# Editing a minibinder against a UspA domain-containing protein

The starting design is a helical minibinder of 92 residues. It lays its first and fourth helices against a mostly helical patch of its target, a UspA domain-containing protein.

Target sequence: MKNLLVCIDDSTYTRSVVDHAAWAAQRLHAGVELLHAIDRHPERPATTDLSGSIGMDTDQALLNELAGLDEQRSRLAMARGHQLLDAAKADLQQRGIAEVRDCLRHGNLVDLLEDEQAAHDLLVLGKRGEAADFARLHLGGTLERVLRASTRPVLVASRAFQPIDKVLLAFDGSPSSRKAVDLVARNPLFAGLECHVVMAATEDRAATVHMDWAHTLLDALEITHRTEIIPGNAEEVIGGYVERHGIDLLVLGAYGHSRIRELLLGSTTTALIRRCLVPALLVR

Starting design: SEKVKKQFEDLLEWMKDYIGEDYPELKDEVKKYIDKIKEKLDKNDFEEAIKYLEELKDYVKKKIKGDDAEYLVKILNYIKKQFEKELEKEKQ

Structure prediction before any mutation:
């Protein structure tokens, strides 16, 4: 991983996204591209919607005033976007990240990420964006679409950055969770971190065989780790483990069915991202 | 003992699939080495399994460079060490 794509917006997550990006870039010795998207469609442009709603030719001065307000709003959005990017770039550079680029784009963030992700090794974004920031108990719609469309690992920043010493890998024996074990075992992002591997399953022969594979790979790569098979619902088991053991980073396999080009985000993965107060790395 | 052989066969299959995905031109040759190792494991011939494991390691070092080679060699060295332990048990 040598190039990060970091999505920032004007939300309560902006500071944390930058902090998580700094942490990852420093550990990976990676460059950063900062992306801010100005999306003119999620709140419907005022002049376009209002002019269609009016439906009458009785107030040209009102239509002209609404067009002027829309133009002014667009200028303020661009100015704020440049301010966000400039501040984040300066912060990352001050932390010693040598290669920092920034980019202001018009358009839907998901579409922009689909165009850009091939040039990057890791995506970094917040759990909630500007539109979803106010006390809502759901993932931002943009985040869910990014997670489904992404071909790269995605680091979902928590509300506030805390030092990362303990990592939990939620393991179920699936191909994506095996790729997650491999990533944790060999990637510099995890070097020196305390590794926990937890499987939410009845401890039977099948679960033990899956866990034995993970244990053997980690041993072969000389990664100090602990493993545990805990019966119960996966969300409750993994979420409870995060709380009881002071886990700082959650790692998840995020595969859907292979016959669909766009991967399905599992309900357990969505629930854990929503529930847990720690950052999450989603691996495909 | 059968569980242990299964664990190492699973790890060898992981390596074959990893190499096949990232280095598809090497897939057939790596498969030949891994099939020979698995055949010797099925016969409990750890001495010959180690021999083919070393040949696979030399092949990987020749054909693959950088961090991927280091990763694969670590796994192969670990498997070799475990087969050597099994061979020592047979001599006792």
């Amino acid at each position: 991983m040598k190039n990060l794509l970091v999505c920032i917006d004007d939300s309560t997550y902006t500071r944390s996204v930058v902090d998580h990006a700094a942490w990852a870039a420093q550990r990976l010795h990676a460059g950063v591209e900062l992306l801010h998207a100005i999306d003119r469609h999620p709140e419907r442009p005022a002049t376009t919607d209002l002019s269609g709603s009016i439906g009458m030719d009785t107030d040209q001065a009102l239509l002209n005033e609404l067009a002027g307000l829309d133009e002014q709003r667009s200028r303020l959005a661009m100015a704020r976007g440049h301010q966000l990017l400039d501040a984040a770039k300066a912060d990352l550079q001050q932390r010693g990240i040598a290669e920092v680029r920034d980019c202001l784009r018009h358009g839907n963030l998901v579409d922009l990420l689909e165009d850009e992700q091939a040039a990057h090794d890791l995506l970094v974004l917040g759990k909630r964006g500007e539109a979803a920031d106010f006390a809502r108990l759901h993932l931002g719609g943009t985040l869910e679409r990014v997670l489904r469309a992404s071909t790269r690992p995605v680091l979902v920043a928590s509300r506030a950055f805390q030092p990362i010493d303990k990592v939990l890998l939620a393991f179920d024996g699936s191909p994506s969770s095996r790729k997650a074990v491999d990533l944790v075992a060999r990637n510099p992002l995890f070097a020196g971190l305390e590794c926990h591997v937890v499987m939410a399953a009845t401890e039977d022969r099948a679960a033990t065989v899956h866990m034995d594979w993970a244990h053997t790979l980690l041993d072969a790569l000389e990664i100090t780790h602990r493993t545990e098979i805990i019966p119960g619902n996966a969300e409750e088991v993994i979420g409870g483990y995060v709380e009881r053991h002071g886990i700082d980073l959650l790692v998840l396999g995020a595969y859907g069915h292979s016959r669909i080009r766009e991967l399905l985000l599992g309900s357990t993965t969505t629930a854990l991202i929503r529930r847990c107060l720690v950052p999450a790395l989603l691996v495909r | 003992s059968e569980k242990v052989k299964k664990q190492f066969e699973d790890l060898l299959e992981w390596m074959k699939d990893y190499i096949g995905e990232d280095y598809p031109e090497l897939k057939d040759e790596v498969k030949k080495y891994i099939d020979k190792i698995k055949e010797k494991l099925d016969k409990n011939d750890f001495e010959e399994a180690i021999k083919y494991l070393e040949e696979l390691k030399d092949y990987v070092k020749k054909k693959i460079k950088g961090d991927d080679a280091e990763y694969l060699v670590k796994i192969l060295n670990y498997i070799k060490k475990q087969f050597e332990k099994e061979l020592e048990k047979e001599k006792q």

All structures and binding effects described here are computed predictions, not measurements.

On the binder's first helix, Lys3 forms a salt bridge with target Asp212, Leu11 meets target Leu217, and Trp14 lies across target Arg178, Lys179, Asp182 and Trp213. On the fourth helix, Tyr71 hydrogen-bonds to target Asp182, while Lys74, Ile75 and Tyr78 rest along the target between Leu217 and Leu221. Binder Tyr18 and Asp68 both engage target Arg186.

Each candidate is made from, and compared with, the working design, meaning the best so far. Throughout, residues numbered up to 92 are the binder's, and higher numbers are the target's.

## 1. Asp67→Asn/Tyr71→Phe

With Asp67→Asn/Tyr71→Phe, predicted affinity decreases sharply. Phenylalanine keeps position 71 against target Arg186 and Leu221, but lacks the hydroxyl that bonded to Asp182. Position 67 loses its negative charge and a faint contact with Arg186. Either change could contribute, and the starting design remains the working design.

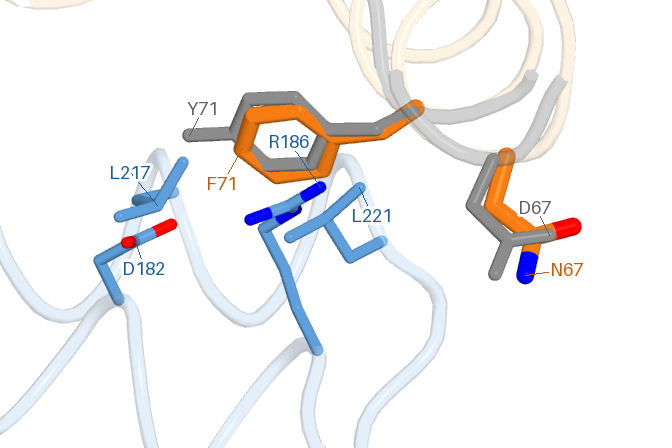
Tyr71→Phe and Asp67→Asn, with old side chains in gray, new ones in orange, and target Asp182, Arg186, Leu217 and Leu221 in blue. In every panel, a dashed line is a polar contact in that particular model; the text counts only contacts that most of the models share.

## 2. Leu11→Ala/Tyr71→Phe

The predicted effect of Leu11→Ala/Tyr71→Phe is strongly negative. The binder cannot be placed reliably on the target, so its new contacts are unknown. Removing both the leucine that reached Leu217 and the hydroxyl that bonded to Asp182 plausibly loosens both interface helices at once.

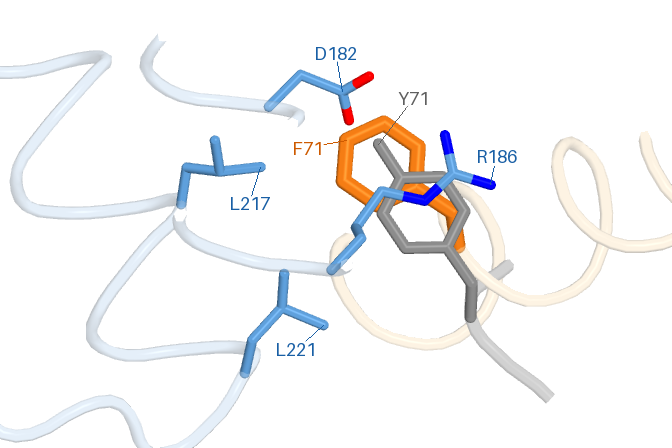
Tyr71→Phe with target Asp182, Arg186, Leu217 and Leu221.

## 3. Lys3→Arg/Lys61→Glu

Predicted affinity increases with Lys3→Arg/Lys61→Glu. Arginine preserves the salt bridge to target Asp212, and its broad guanidinium group may pair better with the carboxylate. Position 61, on the third helix, has no lasting target contact before or after. The contacts do not settle which edit helps, and both enter the working design.

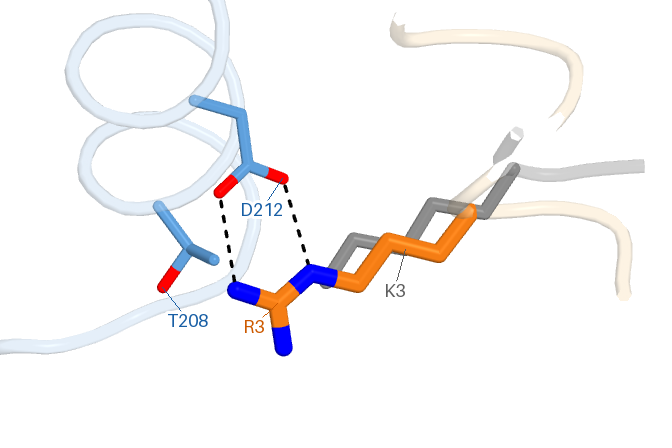
Lys3→Arg with target Thr208 and Asp212.

## 4. Arg3→Gln/Asp10→Tyr

Arg3→Gln/Asp10→Tyr brings a large decrease in predicted affinity. Neutral glutamine gives up the salt bridge and only grazes Asp212. Tyr10 settles against target Val209, which the aspartate hardly reached. The lost charge pair is a likely cost, though the bulky ring could also be unfavorable.

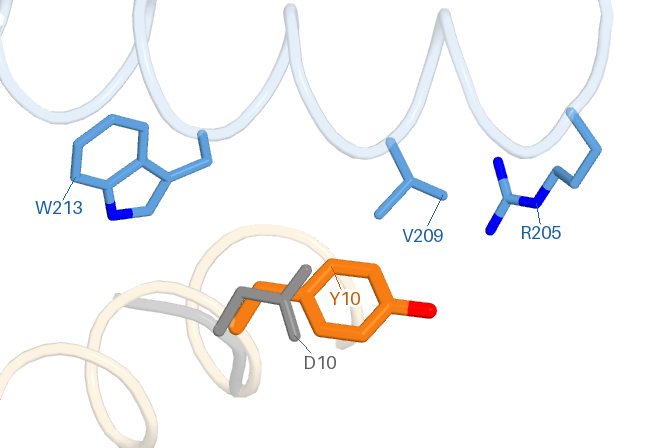
Asp10→Tyr with target Arg205, Val209 and Trp213.

## 5. Leu11→Ala/Asp67→Gln

For Leu11→Ala/Asp67→Gln, the predicted effect is negative. In the working design, Leu11 sits against target Thr216 and Leu217, whereas the much shorter alanine merely brushes Trp213 and Thr216. Position 67 stays marginal to Arg186. Lost hydrophobic contact seems the simpler explanation, although a charge disappears too.

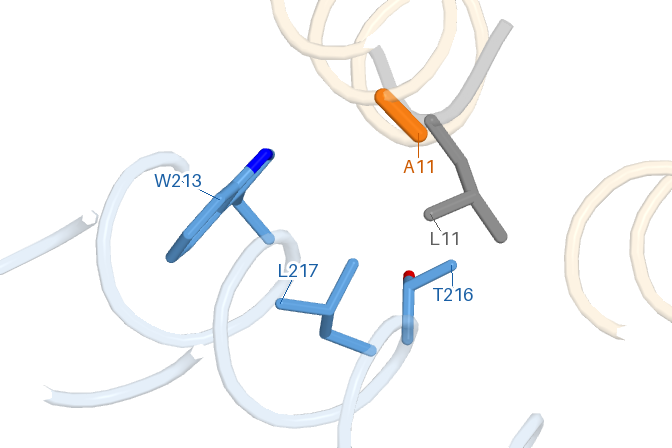
Leu11→Ala with target Trp213, Thr216 and Leu217.

## 6. Leu11→Val/Ile75→Val

This candidate carries Leu11→Val/Ile75→Val, and predicted affinity decreases. Both original side chains contact target Leu217, and neither valine does. Val11 lies against Trp213 and Thr216, while Val75 skims Ala220 and Leu221. Binder Trp14 picks up Leu217 but loses Arg178 and Asp182. Being hydrophobic appears insufficient here without the length to reach.

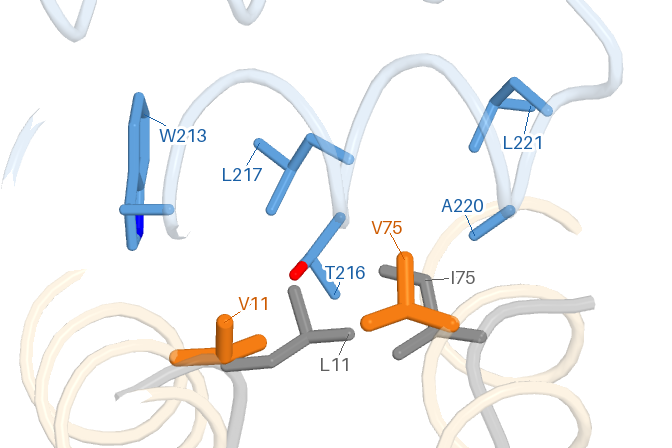
Leu11→Val and Ile75→Val with target Trp213, Thr216, Leu217, Ala220 and Leu221.

## 7. Leu11→Met/Tyr71→Met

Leu11→Met/Tyr71→Met leaves predicted affinity about the same. Long, flexible Met11 retains Thr216 and Leu217 and adds Trp213. Met71 keeps Arg186 and Leu221 but drops the hydrogen bond to Asp182. Elsewhere, binder Asp10 gains a salt bridge with Arg178 as Trp14 loses contact with that residue.

The tyrosine's hydrogen bond is therefore dispensable in this combination, perhaps because gains offset losses. Neither edit is kept.

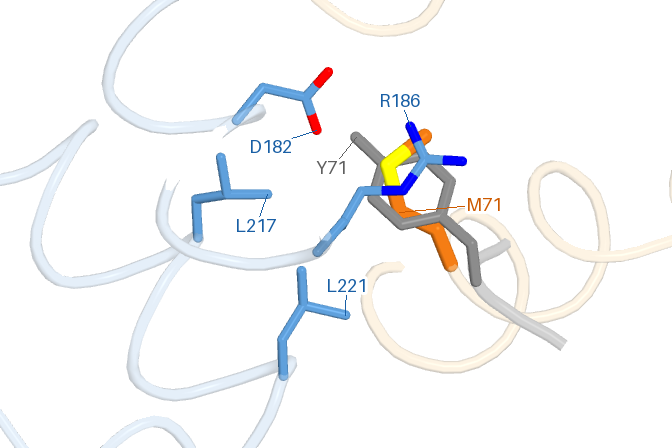
Tyr71→Met with target Asp182, Arg186, Leu217 and Leu221.

## 8. Gln7→Ala/Asp22→His

The predicted effect of Gln7→Ala/Asp22→His is positive. Gln7 lay against Asp212 and Thr216 and hydrogen-bonded to the latter, while alanine scarcely reaches either. Binder Arg3 now rests against Asp212 in addition to forming its salt bridge. A smaller neighbor may let the arginine settle, although His22 could contribute despite making no steady contact with the target. Both edits join the working design.

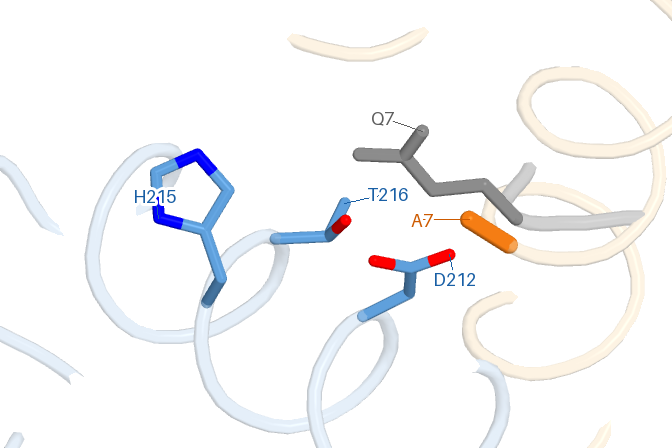
Gln7→Ala with target Asp212, His215 and Thr216.

## 9. Trp14→Lys/Tyr71→Val

With Trp14→Lys/Tyr71→Val, the predicted effect is strongly negative. No dependable bound arrangement emerges, leaving only the old contacts as a guide. Together, the aromatic rings covered the target from Arg178 to Arg186, along with Trp213 and Leu221. The replacements probably cover much less, and lysine would bring positive charge near Arg178 and Lys179.

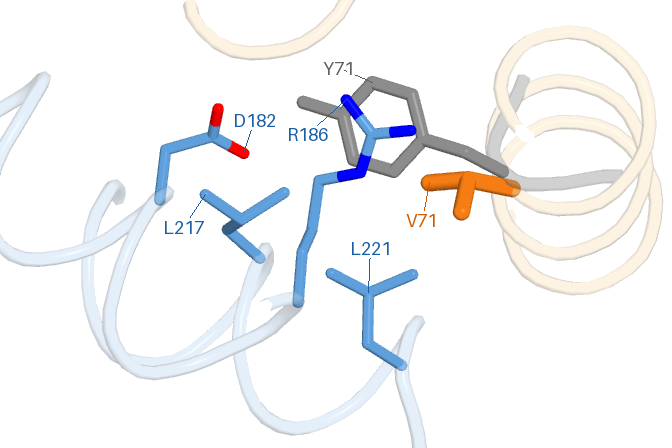
Tyr71→Val laid onto the working design's pose, with target Asp182, Arg186, Leu217 and Leu221.

## 10. Arg3→Asn/Ala7→His

After Arg3→Asn/Ala7→His, predicted affinity decreases. Asn3 loses the Asp212 salt bridge and the Thr208 contact, making only a glancing approach to Arg205. His7 fills the space against Asp212 and Thr216, much as glutamine did. That added contact apparently cannot replace the charge pair.

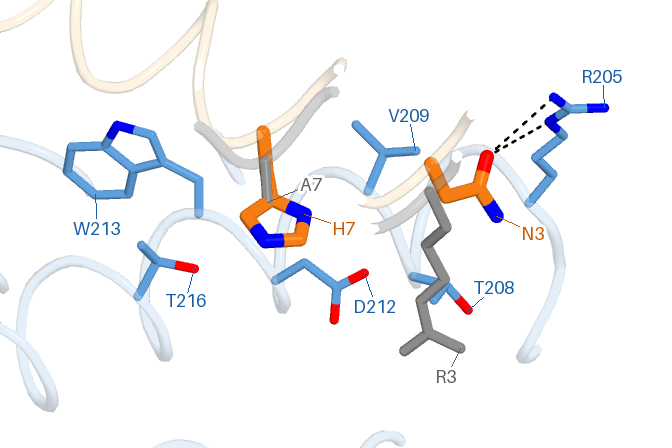
Arg3→Asn and Ala7→His with target residues including Arg205, Thr208, Asp212 and Thr216.

## 11. Arg3→Glu/Tyr71→Phe

Arg3→Glu/Tyr71→Phe decreases predicted affinity steeply. Glu3 no longer holds the target, as expected of an acid facing acidic Asp212. Phe71 again keeps Arg186 and Leu221 without bonding to Asp182, and binder Trp14 loses Arg178 and Lys179. Charge reversal is a plausible cause, but Phe71 also featured in the large drops of candidates 1 and 2.

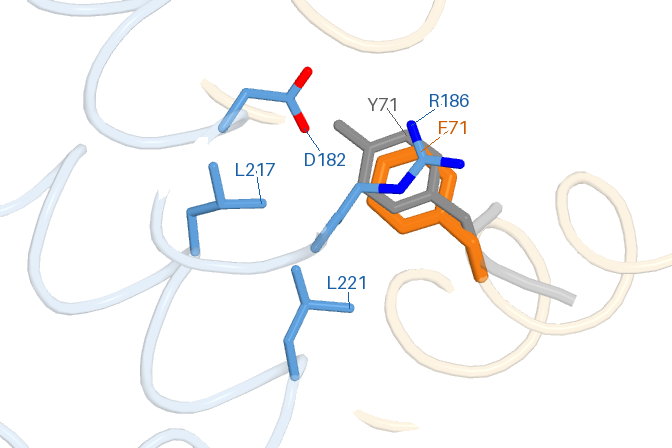
Tyr71→Phe alongside target Asp182, Arg186, Leu217 and Leu221.

## 12. Lys6→Leu/Ala69→Lys

The predicted effect of Lys6→Leu/Ala69→Lys is roughly neutral. Lys6 leaned on target Val209, while leucine just brushes Arg205. Position 69 has no persistent contact in either form. This suggests that the Lys6 contact matters little, and the working design stays as it is.

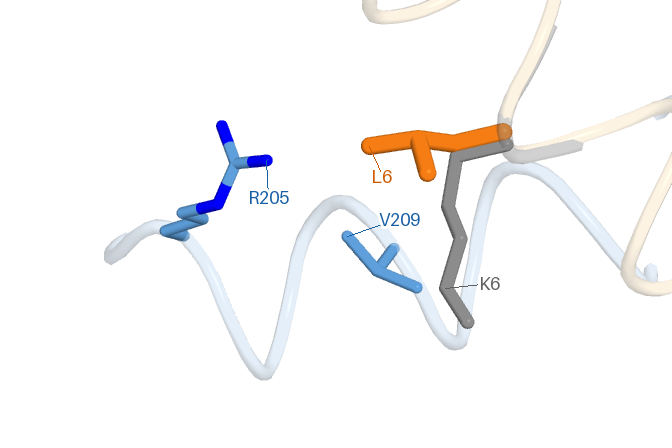
Lys6→Leu with target Arg205 and Val209.

## 13. Asp10→Asn/Leu11→Arg

For Asp10→Asn/Leu11→Arg, predicted affinity decreases greatly. The binder's placement is too uncertain to read new contacts. Arginine would put a bulky, charged group where leucine met Thr216 and Leu217, probably a poor match. Asn10 also removes a negative charge near target Arg178.

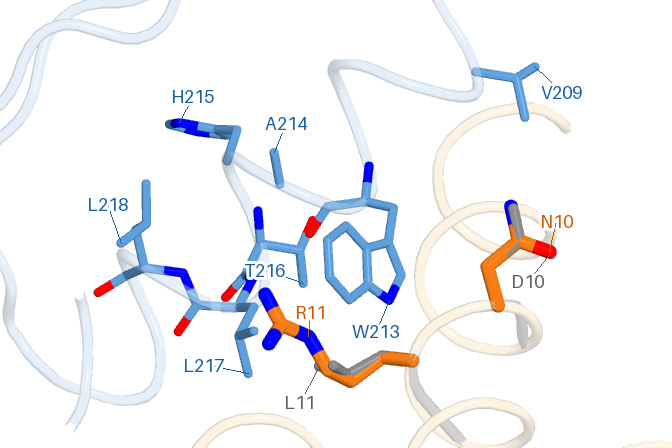
Leu11→Arg and Asp10→Asn laid onto the working design's pose, with target residues including Val209, Trp213, Thr216 and Leu217.

## 14. Asp10→Phe/Glu21→Tyr

Asp10→Phe/Glu21→Tyr has a negative predicted effect. Phe10 makes fuller contact with Val209 and Trp213 but loses the aspartate's light touch on Arg178. Tyr21 likewise loses a faint contact with Lys179. Acids near these basic target residues may be worth more than the added hydrophobic contact.

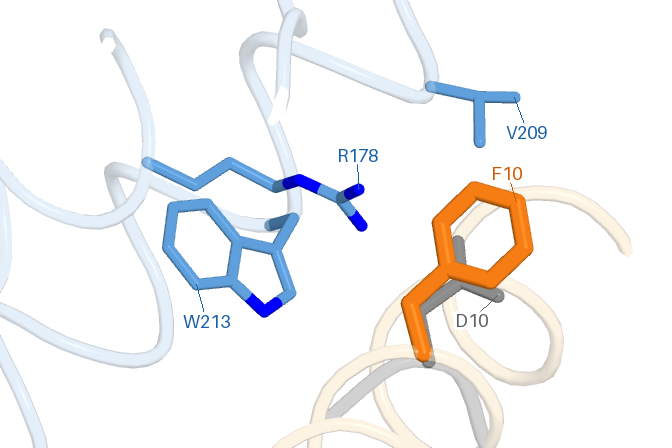
Asp10→Phe with target Arg178, Val209 and Trp213.

## What this target wants from a binder

The best design combines Lys3→Arg/Lys61→Glu from candidate 3 with Gln7→Ala/Asp22→His from candidate 8. Its predicted affinity is far higher than the starting design's, and its interface is modelled with confidence.

Final design: SERVKKAFEDLLEWMKDYIGEHYPELKDEVKKYIDKIKEKLDKNDFEEAIKYLEELKDYVEKKIKGDDAEYLVKILNYIKKQFEKELEKEKQ

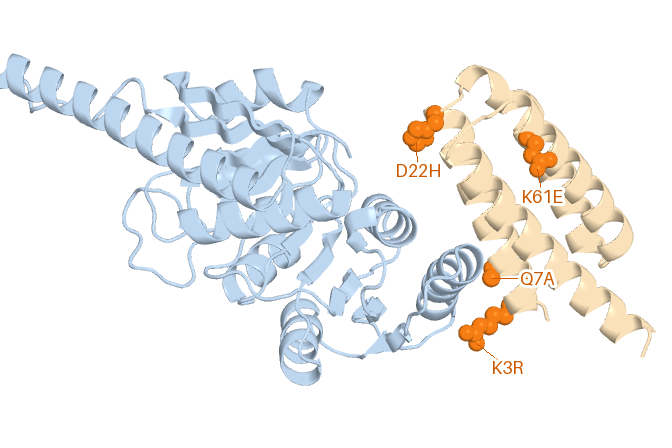
The final complex, with the target in pale blue, the binder in pale orange, and side chains that differ from the start as orange spheres.

On the binder's first helix, the predictions favor a positive charge at position 3 to pair with target Asp212, with arginine there and a small residue at 7 in the best combination. Position 11 suits a long hydrophobic side chain, leucine or possibly methionine, that reaches Leu217. Trp14 supplies broad coverage of Arg178, Lys179, Asp182 and Trp213.

On the fourth helix, they favor keeping Ile75 against Leu217 and Tyr71 against Asp182, Arg186 and Leu221, although Met71 is tolerated alongside Met11. Binder Tyr18, Asp68, Lys74 and Tyr78 complete the modelled interface, but no edit tests them.

The predictions argue against neutralizing or reversing the charge at 3, shrinking or charging 11, placing aromatic rings at 10, using phenylalanine at 71, or combining lysine at 14 with valine at 71. Because every edit comes with a partner, each of these preferences is an inference from paired changes.